# Substitutions in an antibody Fv against a DUF2218 domain-containing protein from Maritalea

Target sequence: MKRSTAIFKTEKGERYLGQLVKHFAHKIDAAYEGDKGYIKFEFGTVNLNADHQGLNMLIDALDQEALDRTKKVTENHLVRFAFREELESLDWEDFSFNA

Starting Fv, with heavy (H:) and light (L:) chains each numbered sequentially: VH: QVQLVQSGAEVKKPGSSVKVSCKASGGTLNSEGVGWVRQAPGQGLEWVGSVNPLFNVANYARKFQGRVTITADKSSNIAYMELTSLRFEDTAVYYCARKDFDDGTKNALRFRGYIAVWGQGTTVTVSS VL: QSALTQPPSASGSPGQSVTISCTGTYNDIRNYNNISWYQQHAGKVPKLMIFEGKTRFSGVPDRFSGSKSGNTASLTVSGLQAEDEADYYCSSKGSDRNLRVFGGGTKLTVL

The predicted pose of the binder on its target:
Amino acid sequence: MKRSTAIFKTEKGERYLGQLVKHFAHKIDAAYEGDKGYIKFEFGTVNLNADHQGLNMLIDALDQEALDRTKKVTENHLVRFAFREELESLDWEDFSFNA
Amino acid sequence: QVQLVQSGAEVKKPGSSVKVSCKASGGTLNSEGVGWVRQAPGQGLEWVGSVNPLFNVANYARKFQGRVTITADKSSNIAYMELTSLRFEDTAVYYCARKDFDDGTKNALRFRGYIAVWGQGTTVTVSS
Amino acid sequence: QSALTQPPSASGSPGQSVTISCTGTYNDIRNYNNISWYQQHAGKVPKLMIFEGKTRFSGVPDRFSGSKSGNTASLTVSGLQAEDEADYYCSSKGSDRNLRVFGGGTKLTVL
């Protein structure tokens, strides 16, 4: 099992959370309420939390390939949505499940 | 400005455990990563591990895997590092640290992989 | 595992320039925007100087600059002053992608 976290530092965290979830919600299991949300891709799950510092993301995936795929899908969509903020990439911090 | 205040110095025997606390004031631990760095006498800086207090997930350097536990309590704004089975070579100053969002420039919004705010350090001495 | 290699020492006279190297593997330095530099005076806590390879942290004088060539990141201290005498550490994500690492440190002496 693999995990990764990133934050998109922005004052518009809640807006991007809604935009990202809405984009996927008519195709897959994805939903949000207020400042929290999730997207359940078949290869990985993204948990989302917006706060005053930005949009926080936690990915859960079965292996490294699935983790990387989930990062890429999530990151590419945020880069496209946040073009006015010049977002180019996210700084993902990878974790193993702690024992 | 966010400040990190650590618990006081500890003198421990080999085989025992130490738990160092790190309290944030002037800000919160939410969304920020909290990392731990140690420095043995006359030696360089060494990464111990980190915790994401929002998701309560931790990652440890391989050298410490199995002996260290890093946690955070969002409600009290305190992070902890516990190191078990202490050895003489664990004698060091242990720093907690987190990223600083606001350095007065736009670059604060892009901070990644570095440490802007440091605690004062906690000296842990392991001796018999 | 990945290691960041720094020279153990460097020196210069007041007013000169000194460059401190930080060499990693291709994967360590390829993500250059994760490179940071720290200054530590004796008995003090470390202080962030440079992040994202070349961006100065708030309050850091212009005489500190960062650069990259190949698998080597560099910190250059120009117009060397007595207070620049300190230990300097580079840091990045290691080749494991998940672990922060520090270089071994460079003791800068102002002659």
């Amino acid at each position: 099992m693999k995990r990764s976290t990133a934050i998109f530092k922005t004052e518009k965290g809640e807006r991007y959370l809604g935009q990202l979830v809405k984009h996927f919600a008519h195709k897959i299991d994805a939903a949000y309420e207020g400042d929290k949300g999730y997207i359940k891709f078949e290869f990985g799950t993204v948990n989302l939390n917006a706060d005053h510092q930005g949009l926080n993301m936690l990915i859960d995936a079965l292996d490294q390939e699935a983790l990387d795929r989930t990062k890429k899908v999530t990151e590419n969509h945020l880069v496209r949505f946040a073009f006015r903020e010049e977002l180019e990439s996210l700084d993902w911090e990878d974790f193993s499940f702690n024992a | 400005q966010v400040q990190l205040v650590q618990s006081g110095a500890e003198v421990k025997k080999p085989g025992s455990s130490v738990k160092v606390s790190c309290k944030a004031s002037g800000g919160t631990l939410n969304s920020e990563g909290v990392g731990w760095v140690r420095q043995a006498p006359g030696q360089g800086l060494e990464w111990v591990g980190s915790v994401n207090p929002l998701f309560n997930v931790a990652n440890y350097a391989r050298k410490f895997q199995g002996r260290v536990t890093i946690t955070a309590d969002k409600s009290s704004n305190i992070a902890y590092m516990e190191l078990t089975s202490l050895r003489f070579e664990d004698t060091a100053v242990y720093y907690c640290a987190r990223k600083d969002f606001d350095d007065g420039t736009k670059n604060a919004l892009r901070f990644r992989g570095y440490i802007a705010v440091w605690g004062q350090g906690t000296t842990v001495t392991v001796s018999s | 595992q990945s290691a960041l290699t720094q020279p153990p020492s460097a020196s210069g006279s007041p007013g000169q320039s000194v460059t401190i190297s930080c060499t990693g593997t291709y994967n360590d330095i390829r993500n250059y925007n994760n490179i940071s530099w720290y200054q530590q005076h004796a008995g003090k806590v470390p202080k962030l100087m440079i992040f994202e390879g070349k961006t100065r942290f708030s309050g850091v004088p212009d005489r500190f600059s960062g650069s990259k060539s190949g698998n080597t990141a560099s910190l250059t201290v120009s117009g060397l002053q007595a207070e620049d005498e300190a230990d300097y550490y580079c840091s990045s994500k290691g080749s494991d992608r998940n672990l922060r690492v520090f270089g071994g440190g460079t003791k800068l002496t102002v002659l």

The structures and binding effects described here, however plausible, were computed and not measured.

## Step 1: H:V57E and H:A108L

H:Val57, in CDR-H2, rested against target Phe95, while H:Ala108, in CDR-H3, grazed target Lys9. For this variant, the predicted strength of binding shrank sharply, and the starting design remained the parent sequence. No reliable pose emerged. A carboxylate probably made a poor neighbour for the phenyl ring, although the leucine may have shared the blame.

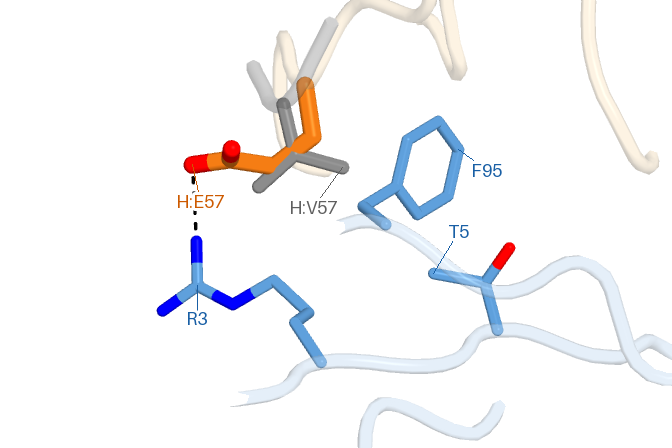
H:V57E near target Arg3, Thr5 and Phe95, with the old side chain gray, the new one orange and target residues blue. Each close-up shows one of several predicted models, with close polar atoms joined by dashes; the text goes by what most predictions agree on, which may be fewer bonds.

## Step 2: H:N59R and L:R97Y

H:Asn59, in CDR-H2, hydrogen-bonded to the backbone of target Asp94 and lay against Phe95. L:Arg97, in CDR-L3, brushed target Asp94. With both substitutions in place, the target was predicted to be engaged less well than by the parent sequence, which was retained. The complex could not be modelled dependably. Arginine may have been too long to reproduce the short amide's bond to the backbone.

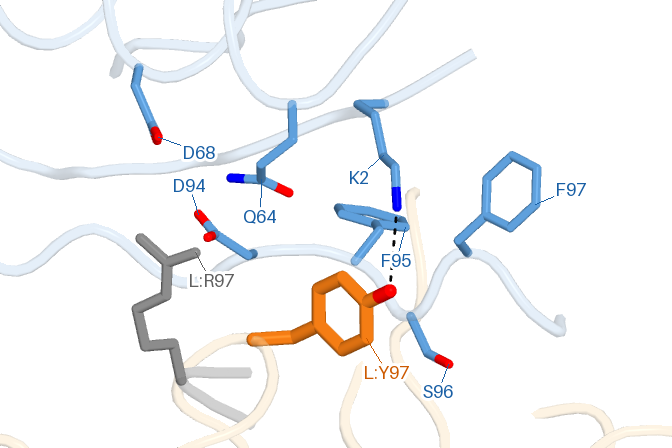
L:R97Y near target Gln64, Asp94, Phe95 and Ser96.

## Step 3: H:S50V, H:V57Y and L:N98H

H:Ser50 hydrogen-bonded to target Glu93, H:Val57 met target Phe95, and L:Asn98 lay against target Asp94 and bonded to its backbone. When these substitutions were introduced, predicted affinity fell, and they were discarded. The binding geometry was uncertain, but valine necessarily removed the serine hydroxyl, and two larger side chains may have crowded the same target loop.

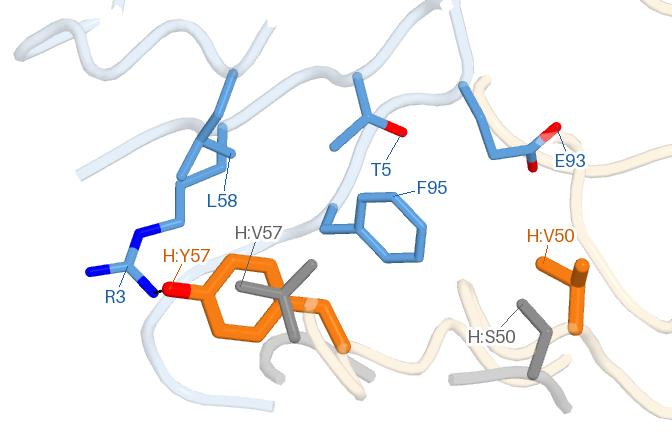
H:V57Y and H:S50V near target Leu58, Glu93 and Phe95.

## Step 4: H:F101Y, H:L109I and H:R112W

All three positions lay in CDR-H3. H:Phe101 and H:Leu109 skimmed target Lys9, and H:Arg112 skimmed target Asp91. The combination was predicted to be detrimental to binding, so the parent sequence stood. No trustworthy pose was obtained, and such faint original contacts offered little explanation.

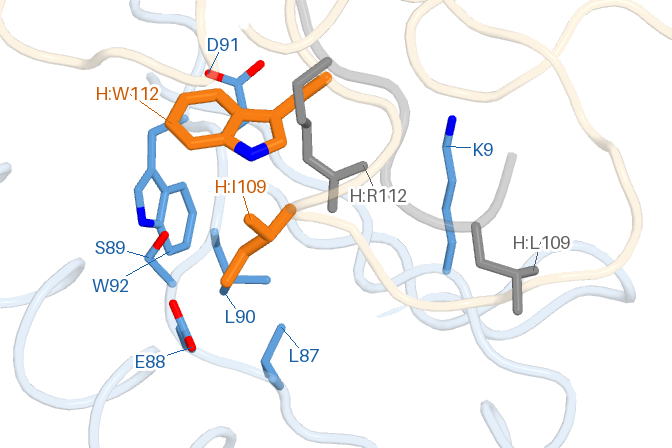
H:L109I and H:R112W laid onto the earlier pose, near target Lys9, Glu88, Asp91 and Trp92.

## Step 5: H:T105K and H:A108S

Within CDR-H3, H:Thr105 had no lasting contact with the target, and H:Ala108 only grazed target Lys9. Compared with the parent sequence, the pair was predicted to enhance affinity, and this variant became the new parent. H:Lys105 still made no stable contact, and H:Ser108 stayed at the fringe of Lys9. These contacts did not explain the gain, though a change in the loop's preferred shape was conceivable.

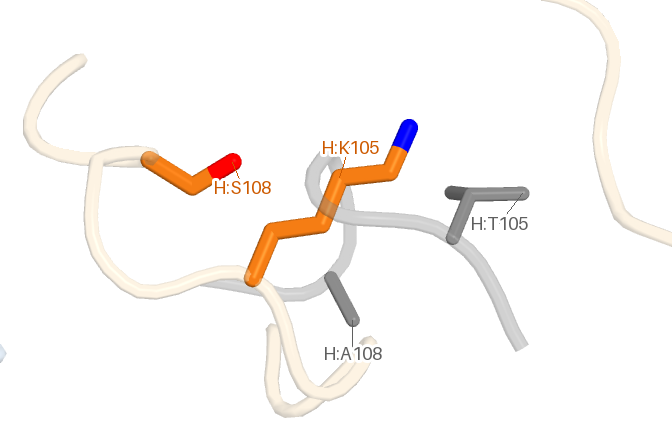
H:A108S and H:T105K, with the old binder laid onto the new pose and no target residue close enough to be drawn.

## Step 6: L:K93R and L:N98F

In the new parent's CDR-L3, L:Lys93 formed a salt bridge with target Asp91, and L:Asn98 lightly touched target Trp92 and Asp94. The variant bound less well in the prediction and was set aside. L:Arg93 kept the salt bridge and L:Phe98 settled against Asp94, but the binder shifted on the target. The extra bulk may have displaced it, and a phenyl ring offered the aspartate no conventional hydrogen bond.

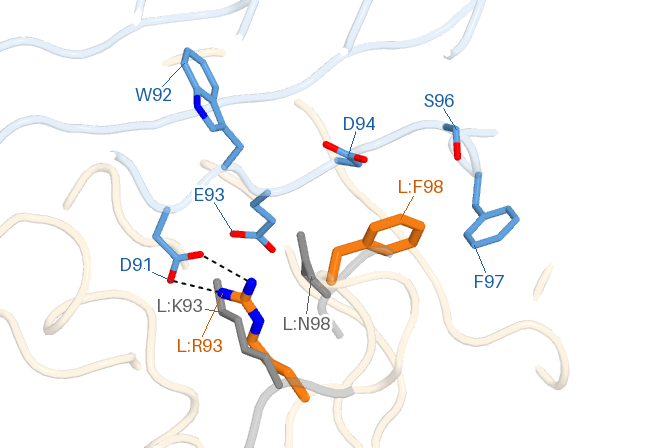
L:N98F and L:K93R near target Asp91, Trp92 and Asp94.

## Step 7: H:N30H, H:F101W and H:R112Y

H:Asn30, in CDR-H1, lay against target Gln53. H:Phe101 leaned on target Lys9 and bonded to it through the binder's backbone, as H:Arg112 bonded to target Asp91. For this variant, the computed strength of binding declined, and the parent was kept. H:His30 still met Gln53, and H:Trp101 reached both Lys9 and Gln53, while H:Tyr112 only brushed target Ser89 and Asp91. Both backbone hydrogen bonds were gone, suggesting that the new rings had disturbed the seating of CDR-H3.

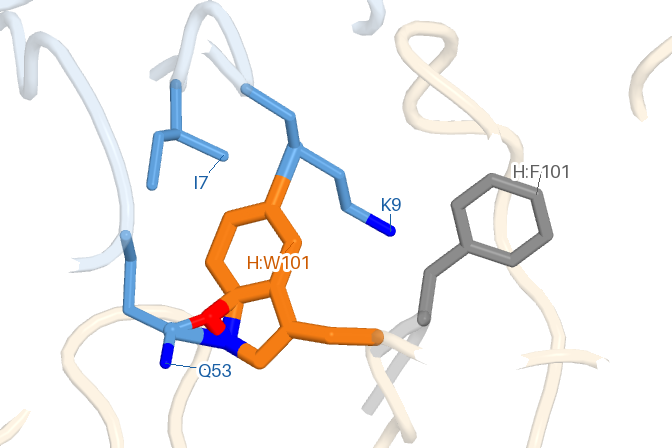
H:F101W near target Ile7, Lys9 and Gln53.

## Step 8: H:L54Q, H:L109F and H:F111P

H:Leu54, in CDR-H2, covered Asn49 and Asn56 on the target's strands. H:Leu109 rested on target Lys9, and H:Phe111 on target Asp91. With these substitutions in place, modelled engagement was poorer than the parent's, and none was kept. H:Gln54 retained only Asn56, and positions 109 and 111 lost steady contact. New interactions of H:Asn52 and H:Phe55 with target Thr5 apparently failed to compensate. Proline may also have constrained CDR-H3 unfavorably.

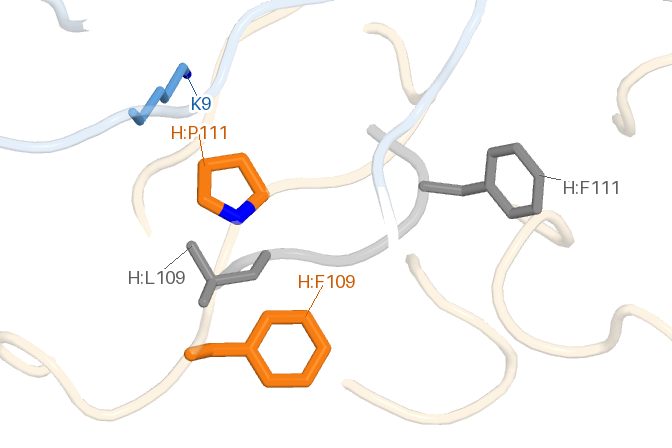
H:L109F and H:F111P near target Lys9, with the old binder laid onto the new pose.

## Step 9: H:S31Y and H:N59V

H:Ser31, in CDR-H1, hydrogen-bonded to target Asn56, while H:Asn59 bonded to the backbone of target Asp94 and touched Phe95. When both were replaced, predicted affinity dropped steeply, and the variant was rejected. It yielded no credible pose. Valine could not supply the amide's hydrogen bond, and tyrosine would have placed its hydroxyl far beyond the serine's, so two polar anchors were probably lost together.

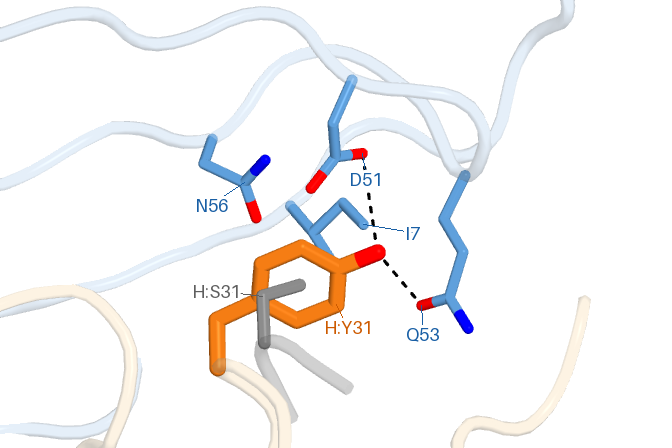
H:S31Y near target Asp51, Gln53 and Asn56.

## Step 10: H:L54Y and H:F55P

H:Leu54 contacted target Asn49 and Asn56, and H:Phe55 spread across both of these as well as Met57 and Leu58. The substitutions were predicted to be highly detrimental to binding and were not carried forward. The binder could not be placed with confidence. Proline probably left the strand surface uncovered and may have distorted CDR-H2, with the tyrosine unable to make up the loss.

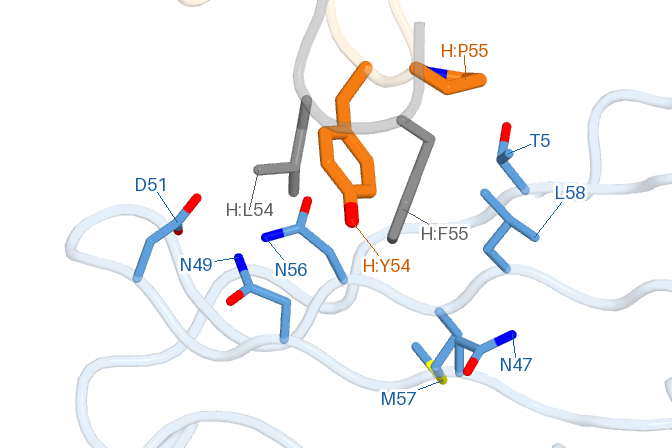
H:F55P and H:L54Y near target Asn49, Asn56, Met57 and Leu58.

## Step 11: H:E32L and H:R112Y

H:Glu32, in CDR-H1, formed a salt bridge with target Lys9, and the backbone of H:Arg112 bonded to target Asp91. The pair was predicted to leave affinity about level with the parent sequence, which stayed in place. Neither new residue held a steady contact. Both interactions therefore seemed dispensable in this setting, perhaps because exposed polar groups were nearly as well satisfied by water.

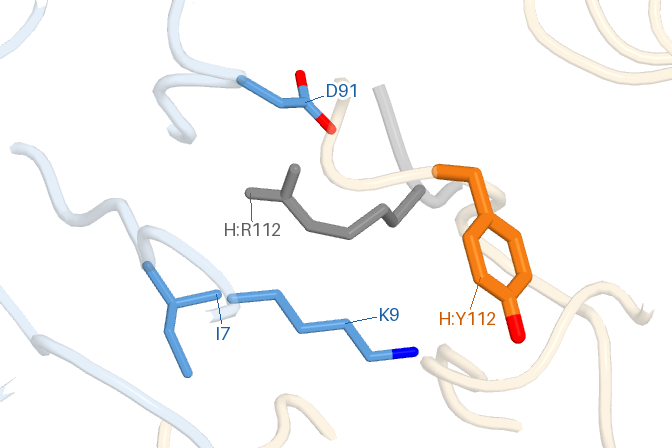
H:R112Y near target Ile7, Lys9 and Asp91.

## Step 12: H:S31T and H:F55S

H:Ser31 bonded to target Asn56, and H:Phe55 spanned target Asn49, Asn56, Met57 and Leu58. This variant bound far less well in the prediction and was dropped. Its placement was unresolved. Threonine preserved a hydroxyl, whereas serine removed an entire ring, making position 55 the likelier cause. That reading agreed with step 10, although neither step changed the phenylalanine alone.

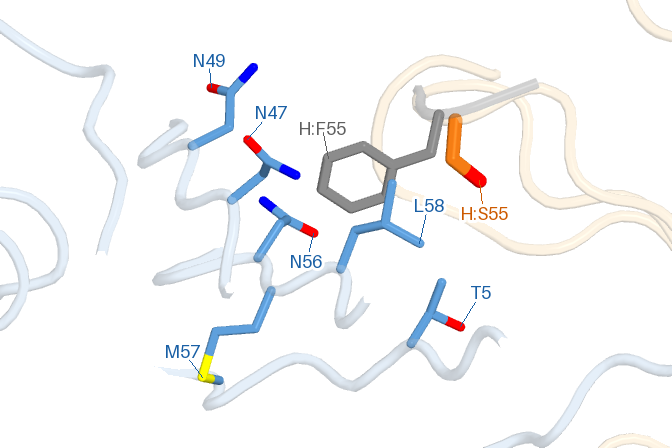
H:F55S laid onto the earlier pose, near target Asn49, Asn56, Met57 and Leu58.

## Step 13: H:L54V, H:S108Y and L:D96N

H:Leu54 lay over target Asn49 and Asn56, H:Ser108 grazed target Lys9, and L:Asp96, in CDR-L3, had no persistent contact. For this variant, the predicted strength of binding grew, and it became the parent sequence. H:Val54 kept both contacts, H:Tyr108 rested against Lys9, and L:Asn96 brushed target Trp92, Glu93 and Asp94. H:Phe55 also reached target Asn47, while H:Ser31 exchanged its bond to target Asn56 for a backbone bond to Gln53.

Removing a negative charge beside an acidic loop may have eased repulsion, and an aromatic ring is a good partner for lysine. No single substitution could be credited.

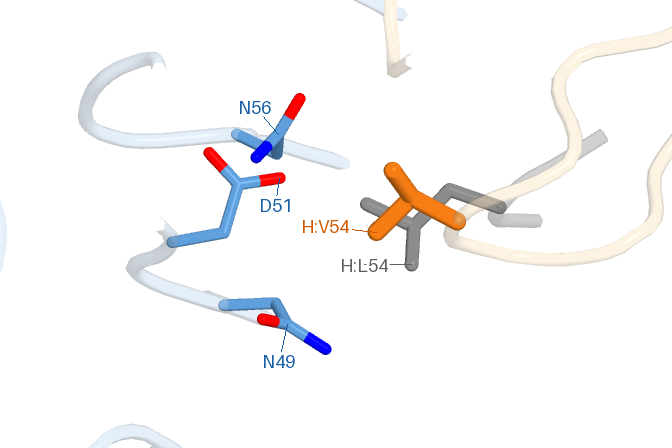
H:L54V near target Asn49, Asp51 and Asn56.

## Step 14: H:N30S and H:F111L

H:Asn30 lay against target Gln53, and H:Phe111 now only skimmed target Lys9. With the two substitutions in place, the target was predicted to be engaged better than by the parent, and both were carried forward. H:Ser30 made only slight contact with Gln53, and H:Leu111 had no regular partner. The diminished contacts did not account for the gain, though smaller side chains may have let neighbouring residues settle.

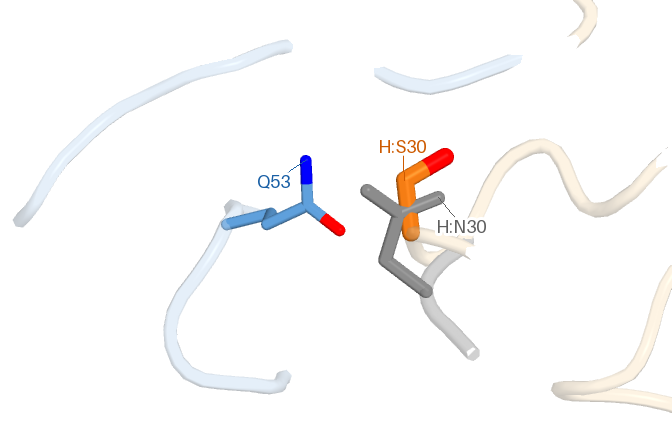
H:N30S near target Gln53.

## Step 15: H:D100E and L:R97T

H:Asp100, in CDR-H3, formed a salt bridge with target Lys9. L:Arg97 now lay against Gln64 in a target helix and bonded through its backbone to target Asp94. When these substitutions were introduced, predicted affinity fell, and the parent was retained.

H:Glu100 kept the bridge and added a hydrogen bond to target Gln53, but L:Thr97 merely brushed target Ser96. The binder shifted, bringing H:Leu109 onto target Leu87 and H:Leu111 onto Asp91, while H:Arg112 lost its packing there. The new contacts apparently did not offset those lost.

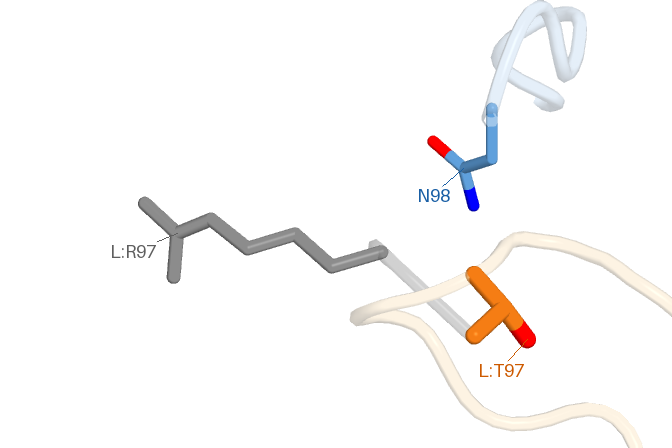
L:R97T near target Asn98, with the old binder laid onto the new pose.

## Step 16: H:R112Y and L:R97T

H:Arg112 lay against target Asp91 and bonded to its backbone, while L:Arg97 engaged target Gln64 and Asp94. The pair was predicted to be detrimental to binding and was not adopted. In a shifted pose, H:Tyr112 only grazed Asp91, and L:Thr97 grazed target Asp94 and Ser96. H:Glu32 gained contact with target Ile7 and L:Asn98 bonded to the backbone of target Trp92, but H:Asn59 lost a bond to target Glu93. Since H:R112Y had been tolerated in step 11, albeit in another parent, L:R97T was the stronger suspect.

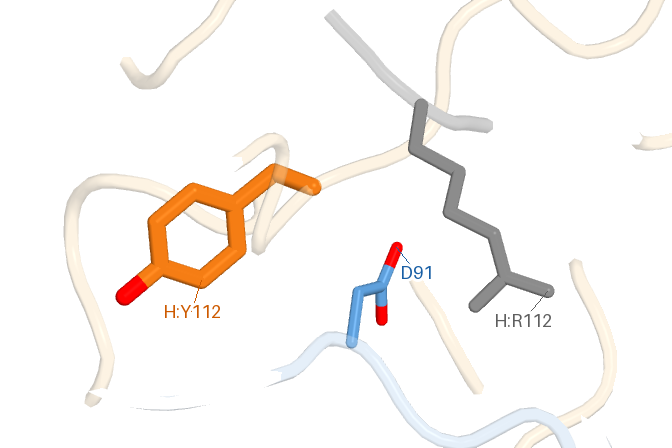
H:R112Y near target Asp91, with the old binder laid onto the new pose.

## Step 17: H:L109T and L:R97T

H:Leu109 lightly touched target Lys9, and L:Arg97 held its contacts with target Gln64 and Asp94. Compared with the parent sequence, these substitutions were predicted to reduce affinity, and they were discarded. The binder moved again, with H:Thr109 against target Glu88, L:Thr97 against target Ser96, and L:Asn98 bonded to the backbone of target Trp92. Every variant containing L:R97T had shifted and lost the Gln64 contact, suggesting that arginine's reach helped fix the binder's orientation.

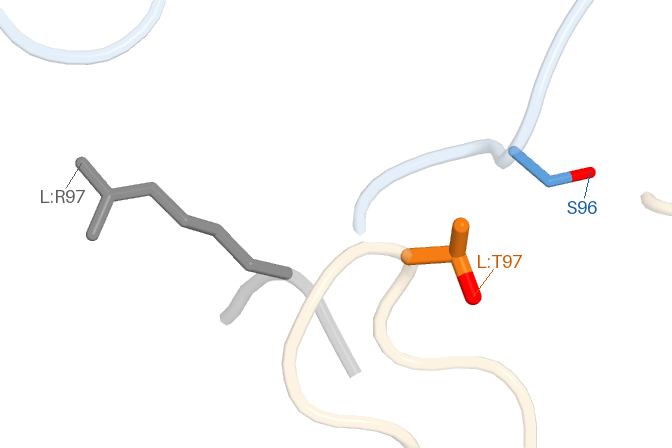
L:R97T near target Ser96, with the old binder laid onto the new pose.

## The resulting design

The best design came from step 14 and carried H:N30S, H:L54V, H:T105K, H:A108Y, H:F111L and L:D96N. It was predicted to bind far better than the starting Fv, with a confidently modelled interface.

Final sequence: VH: QVQLVQSGAEVKKPGSSVKVSCKASGGTLSSEGVGWVRQAPGQGLEWVGSVNPVFNVANYARKFQGRVTITADKSSNIAYMELTSLRFEDTAVYYCARKDFDDGKKNYLRLRGYIAVWGQGTTVTVSS VL: QSALTQPPSASGSPGQSVTISCTGTYNDIRNYNNISWYQQHAGKVPKLMIFEGKTRFSGVPDRFSGSKSGNTASLTVSGLQAEDEADYYCSSKGSNRNLRVFGGGTKLTVL

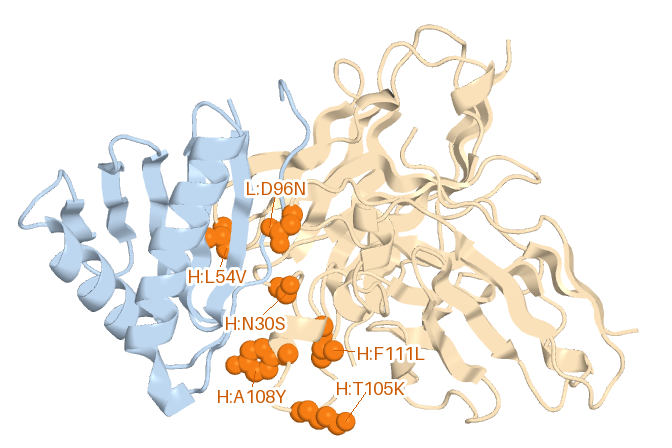
The final complex, with the target pale blue, the binder pale orange and side chains differing from the start as orange spheres.

## What the target wanted from a binder

On the target's strands, the predictions favored a broad aromatic side chain at H:55, covering Asn47, Asn49, Asn56, Met57 and Leu58, with a compact aliphatic neighbour at H:54. Nearby, the small H:Ser31 bonded to target Asp51 and Gln53, framework H:Lys74 paired with target Asp51, and H:Asp100 paired with target Lys9.

Along the acidic loop from target Asp91 to Ser96, they favored positive charges and short polar groups. L:Lys93 and H:Lys99 formed salt bridges with Asp91 and Glu93, respectively, and L:Ser95 and H:Arg112 also engaged Asp91. H:Asn59 bonded to Glu93 and the backbone of Asp94 and Ser96, and joined H:Val57 against Phe95. The backbones of L:Asn96, L:Arg97 and H:Tyr60 bonded to this loop, while L:Arg97 also reached target Gln64.

The predictions disfavored variants that removed the ring at H:55, replaced H:Asn59, enlarged H:Ser31, put charge or bulk at H:57 or shortened L:Arg97. Because substitutions always came in groups, these preferences remained inferences. Added contacts were an unreliable guide to predicted affinity, particularly when they came with a shift in the binder's position.